# Nanobody mutations at the surface of TsaE

The target was TsaE from Desulfovibrio, a protein involved in making the tRNA modification threonylcarbamoyladenosine. The site comprised a helical stretch from L9 to T24, the segment from F48 to E58, and loops bearing A27, R30, V75 and K102. All structures and binding effects here were computed, not measured, and may be mistaken.

Target sequence: MASIILYSLEDTARFAEMLVKAVTADAKIRTLLLHGDLGSGKTTLTRFMALSLPGGSEAEVASPSFTLCNHYATVPPVLHCDLYHCAGSLPEELFEALDNPKVLNIIEWSELLPEQDRPEEYLDITLKACEEGRSLTIHAHGSRAEALLRHLRGQWPMRKA

Starting nanobody (VHH): QVQLVESGGGLVQAGGSLRLSCAASGYTDSINAMGWFRQAPGKEREGVAAMLDIGDTLLYADSVKGRFTISRDKGKNTVYLQMDSLKPEDTATYYCAAVYRLSKTERSQQWGQGTQVTVSS

The two are predicted to dock like this:
């Protein structure tokens, strides 16, 4: 587990860039589960991650609440899902992507994804607004994800409040 | 701000090789990732290869893995795509793209004009 505070939009942009590059460097980790209330920063973090990959477009990156899932033609390809309004079965394309090591999955409101449907390796990220900016907590699931989280802690300078 | 120019395309027989170049100019110090994309007539543009963290992480599409190699000049202004064992299916216009920091909180991407690669049987 790691906990950090992102004090500014610049911190969010820098962290997103570091995070997405580290995740894509390990072919075994392809799922990021995002938790947090509306306005907590989930979509902002996702936008910066996608814009840090070649092929990203600011016009394309938006909350997928209306369509449930958006595809971004980046390298690697990104599937960005928002399960907030999911009333029934989860999209079939999500399950296909969860099994595909070539697609980076970023899933907002992921508490609606049953535990049995989650991949073996993933990062679980919770964002909360706080007085200083955004509080971000990361849990790793799987031995590869745990190693990646240790790597991230060594690269991100921890700042005092 | 950043300008990209591709070169190195052409006509080649199947099994042959080509080396594409993407020369960057302008605020090149702000570039932190580059990628190669291709688009065949009637198809959507697809990612081919990427270099993240200016060479720390190399990514390839499955269709080109083992045949294509992305690399860069140590001067950091030119990225290459070495294409070996070319197939007719590789025929497309190839584009490079650079991801760069426009400001502390803005990221942007710039695309080149494209260079044609045609692989004959």

Numbering runs sequentially along each chain, not by an antibody scheme. Mutations always refer to the binder. Each mutant was compared with the reference, the best design up to that point.

## 1. G35A and A50P

G35 in CDR1 grazed target P54, while A50 in CDR2 packed against target P54 and V75. The mutant came out ahead in the prediction and became the reference. A35 now packed on target P54, P50 kept only target V75, and binder N32 gained contacts with target E17 and K21. The added methyl group may have improved the nonpolar fit, though neither mutation was tested alone.

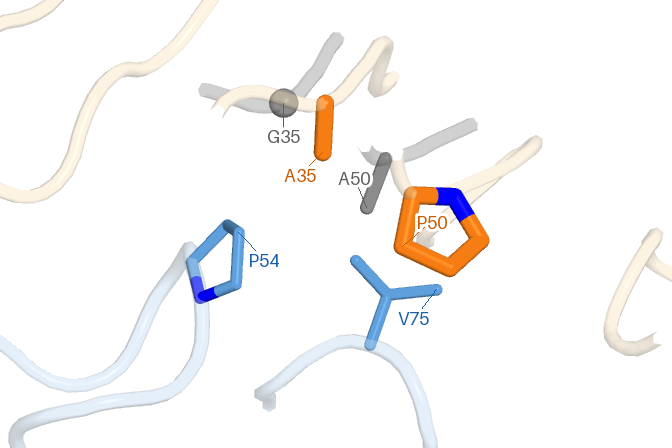
G35A and A50P near target P54 and V75, with old side chains gray, new ones orange and target residues blue. Throughout, dashed lines are the polar contacts of just the one model drawn; the description keeps to bonds found in a majority of the models.

## 2. L52S and I54Y

In CDR2, L52 lightly touched target K21, T24 and P54, and I54 rested on target K21. This pair came out far behind in the prediction, with no reliable pose. Lost nonpolar surface or tyrosine's bulk could have been responsible.

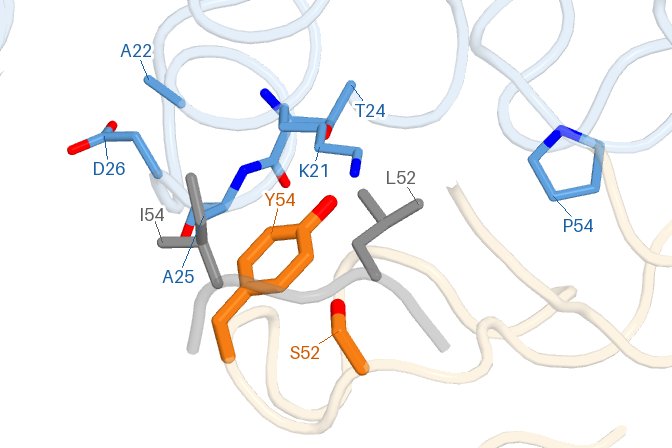
L52S and I54Y laid onto the reference pose, near target K21, T24 and P54.

## 3. D53G and L59D

In CDR2, D53 formed a salt bridge with target K21, and L59 packed against target T24, P76 and K102. The prediction put the mutant behind. G53 made no steady contact, while D59 paired with target R30. The new bridge apparently did not repay the lost bridge and packing.

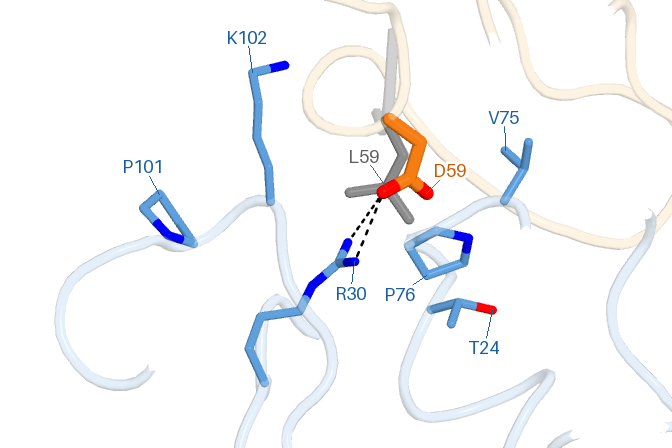
L59D near target T24, R30, P76 and K102.

## 4. A33R and L52F

A33 in CDR1 sat against target P54, which binder L52 also brushed. The mutant fell far behind in the prediction and could not be placed with confidence. Either larger side chain may have crowded the proline.

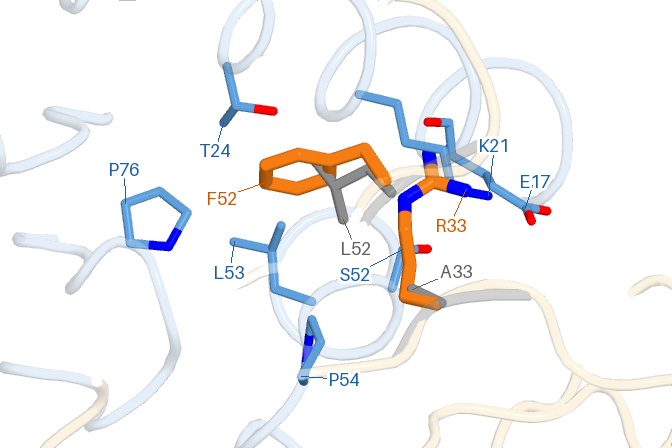
A33R and L52F laid onto the reference pose, near target K21 and P54.

## 5. N32Q and L52N

N32 in CDR1 hydrogen-bonded to target E17 and K21, and L52 lay at the edge of target K21, T24 and P54. In the prediction, the pair finished far behind, without a dependable pose. Glutamine's extra length may have misaligned the hydrogen bonds, or position 52 may have needed leucine's shape.

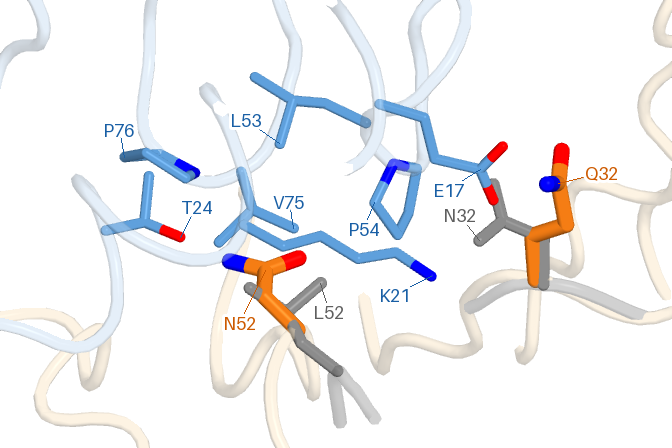
N32Q and L52N laid onto the reference pose, near target E17, K21 and P54.

## 6. L59E and R107K

L59 lay against target T24, P76 and K102, while R107 in CDR3 bridged to target E17 and packed on target L51. The result was far behind in the prediction, and the pose was uncertain. Glutamate may have suited the packing site poorly, and lysine kept the charge but lacked arginine's broad hydrogen-bonding group.

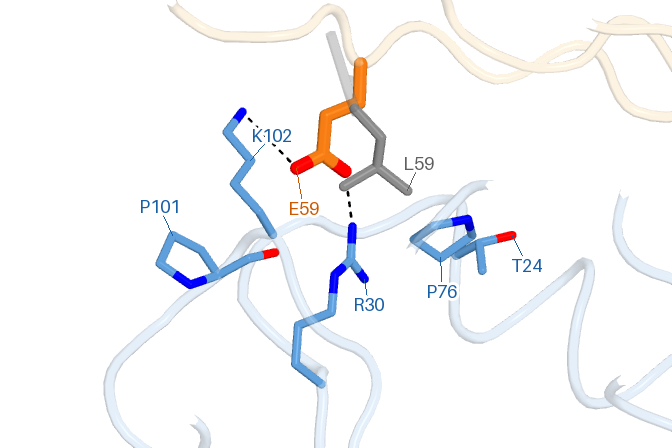
L59E near target T24, R30 and P76.

## 7. R101H and Q109T

In CDR3, R101 formed a salt bridge with target E17 but lay near the like charge of target K21. Q109 hydrogen-bonded to the backbone of target L53 and G55. The mutant came out ahead in the prediction, so both mutations joined the reference.

H101 packed against and hydrogen-bonded to target E17, and T109 bonded to the target backbone at G55 and G56, with a further bond from its own backbone to target S57. Binder W111 gained a hydrogen bond to target E58. Mostly neutral histidine plausibly eased the repulsion, and threonine's short hydroxyl-bearing side chain may have suited the exposed glycine backbone. Their contributions could not be separated.

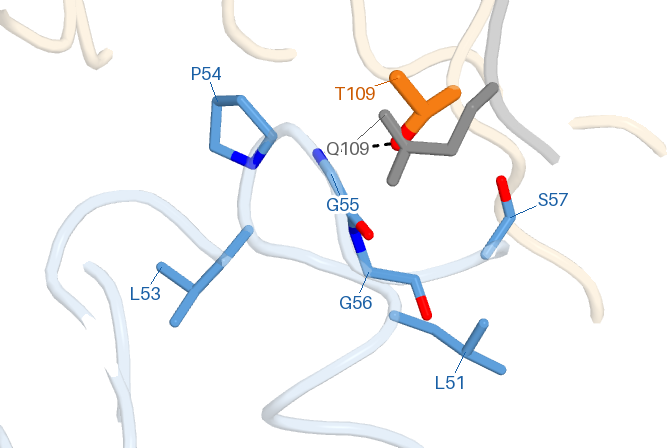
Q109T beside the target loop around G55, G56 and S57.

## 8. A33M and P50I

A33 packed on target P54, and P50 on target V75. This mutant landed far behind in the prediction, with no trustworthy pose. Both replacements were nonpolar, so excess size was a likelier problem than polarity.

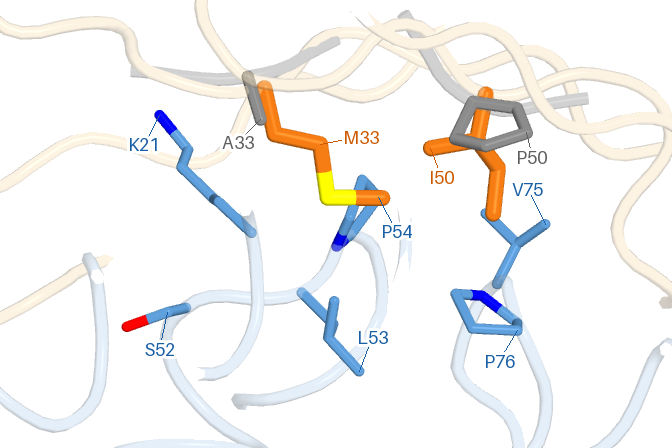
A33M and P50I laid onto the reference pose, near target P54 and V75.

## 9. L52E and G55S

L52 skimmed target K21, T24 and P54, whereas binder G55 in CDR2 had no steady contact. The prediction left the pair far behind. Neither new residue engaged the target consistently, and binder D53 and L59 lost their contacts with target K21 and T24, respectively. The mutations may have disturbed the shape of CDR2.

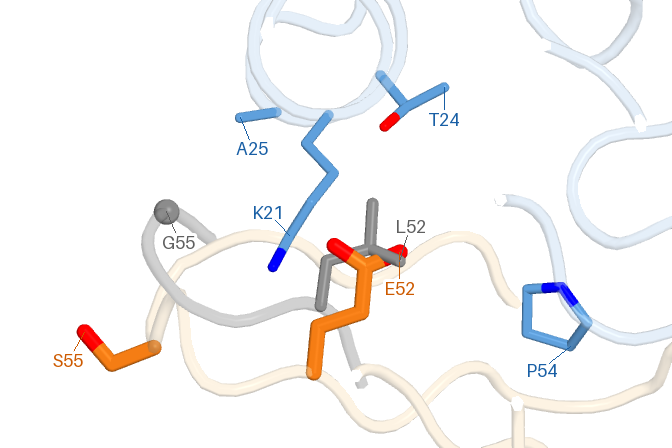
L52E and G55S near target K21, T24 and P54.

## 10. S108G and T109L

In CDR3, S108 just reached target S57, and T109 bonded to the backbone of target G55 and G56. The mutant came out far behind in the prediction, its placement unresolved. Leucine lacked threonine's hydrogen-bonding hydroxyl, and glycine may have loosened the loop.

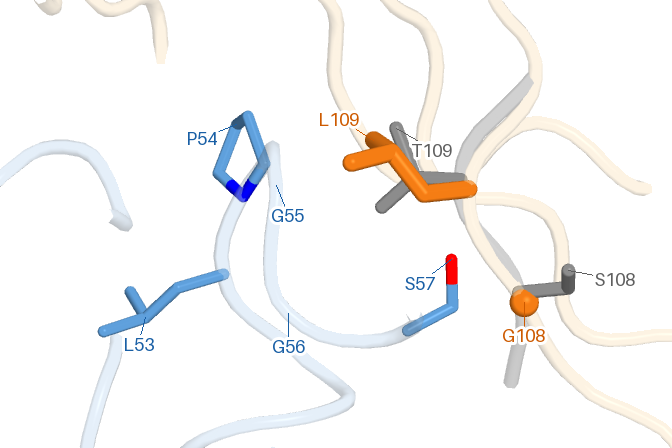
S108G and T109L laid onto the reference pose, near target G55, G56 and S57.

## 11. D56N and S108D

D56 in CDR2 had no regular target partner, and S108 made marginal contact with target S57. Together the mutations fell far behind in the prediction and gave no credible pose. The old contacts offered little explanation.

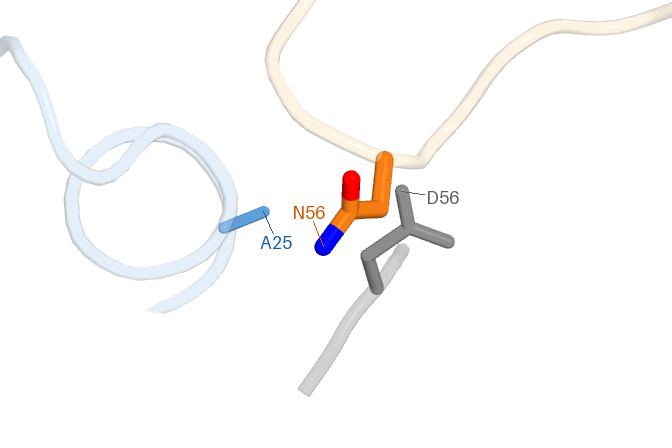
D56N near target A25.

## 12. G55L and R107I

Binder G55 made no lasting contact, while R107 packed against target A13 and L51 and paired with target E17. The predicted outcome was far behind the reference, with the pose in doubt. Isoleucine could not form the salt bridge, and leucine may have strained CDR2.

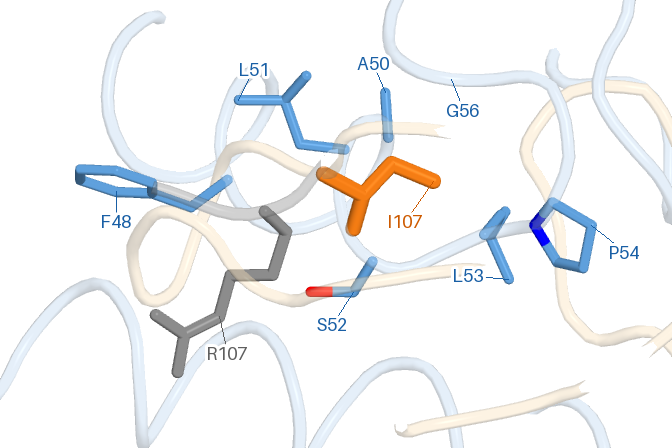
R107I laid onto the reference pose, near target F48, L51 and S52.

## 13. V99W and T105E

In CDR3, V99 packed along target S52, L53 and P54, and T105 against target L9 and E10. The prediction placed this mutant far behind and yielded no secure pose. Tryptophan may have been too large, and glutamate may have repelled target E10.

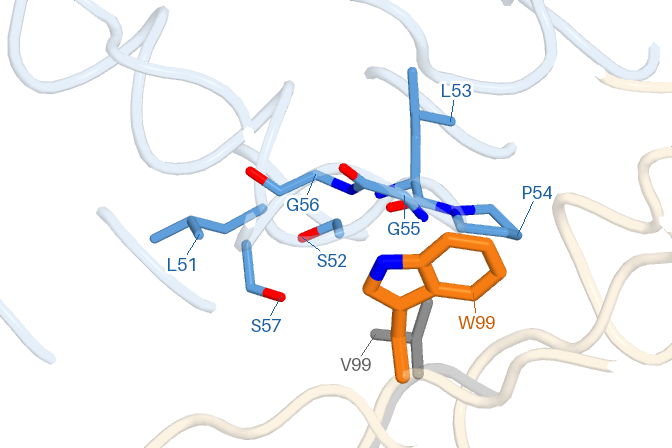
V99W laid onto the reference pose, near target S52, L53 and P54.

## 14. T105W and R107E

T105 touched target L9 and E10, and R107 supplied a positive partner for target E17. The pair came out far behind in the prediction, lacking a convincing pose. Charge reversal probably opposed that glutamate, although tryptophan's bulk could also have mattered.

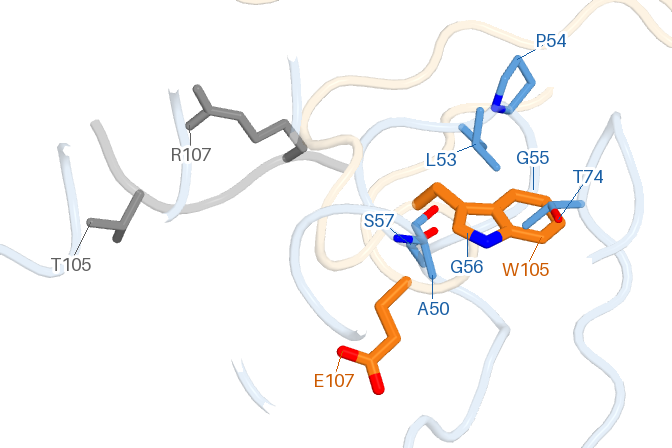
T105W and R107E laid onto the reference pose, with target L53, P54 and G55.

## 15. D53L and L59F

D53 paired with target K21, and L59 packed against target T24, R30 and P76. In the prediction, the mutant ended far behind. The pose shifted: L53 reached target K21 only through a backbone hydrogen bond, F59 moved to target A25, and binder N32 lost its bond to target E17. Added hydrophobicity apparently did not make up for the altered fit.

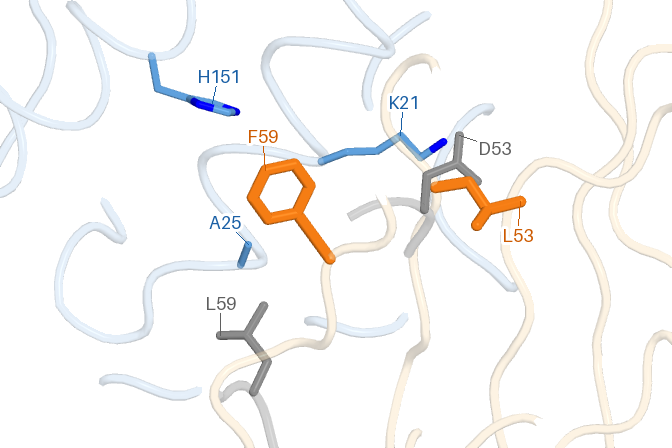
D53L and L59F near target K21, A25 and H151, with the old binder laid onto the new pose.

## 16. P50G and D56N

P50 packed on target V75, and D56 had no steady contact. The mutant came out about level in the prediction, and the reference was kept. G50 only grazed target V75, but binder A35 and L59 now packed on it, perhaps compensating. N56 stayed uninvolved, and binder D53 lost its salt bridge. Tolerance of D56N here suggested that S108D was the greater problem in mutant 11.

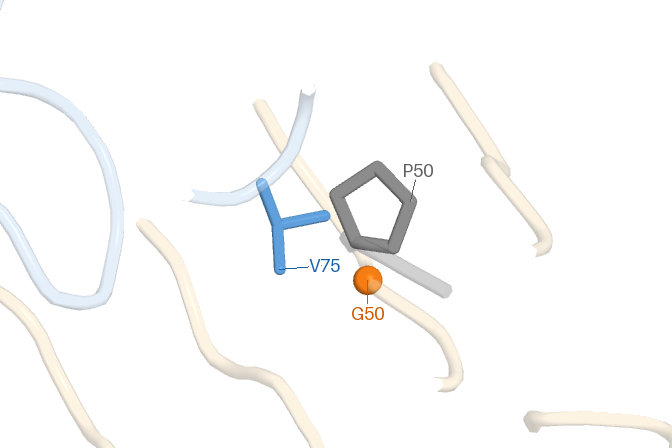
P50G beside target V75.

## The final design

The best design was mutant 7, carrying G35A, A50P, R101H and Q109T. It came out far ahead of the start in the prediction, with a confidently modelled interface.

Final sequence: QVQLVESGGGLVQAGGSLRLSCAASGYTDSINAMAWFRQAPGKEREGVAPMLDIGDTLLYADSVKGRFTISRDKGKNTVYLQMDSLKPEDTATYYCAAVYHLSKTERSTQWGQGTQVTVSS

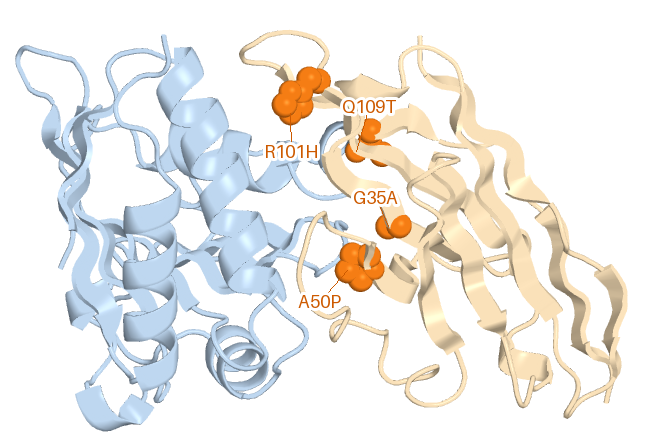
The final complex, with the target pale blue, the binder pale orange and side chains that differ from the start as orange spheres.

## What the predictions favored

Because mutations came in pairs, preferences at single positions remained inferences. Around target P54 and V75, the predictions favored compact nonpolar side chains at binder A33, A35, P50 and V99, alongside framework F37, with glycine tolerated at 50. Binder L59 covered target T24, R30 and P76.

Target E17 and K21 were best served by hydrogen bonds from binder N32 and H101 and opposite charges from R107 and D53, although the D53 bridge was not indispensable. The target's G55–S57 stretch suited a small hydrogen-bonding residue, binder T109, while binder T105 lay against target L9 and E10.

The predictions argued against added bulk at binder 33, 50 and 99, acidic residues at 59, 105, 107 and 108, and replacing R107. They also favored retaining binder L52, G55 and S108: despite their sparse contacts, every mutant that altered one came out far behind.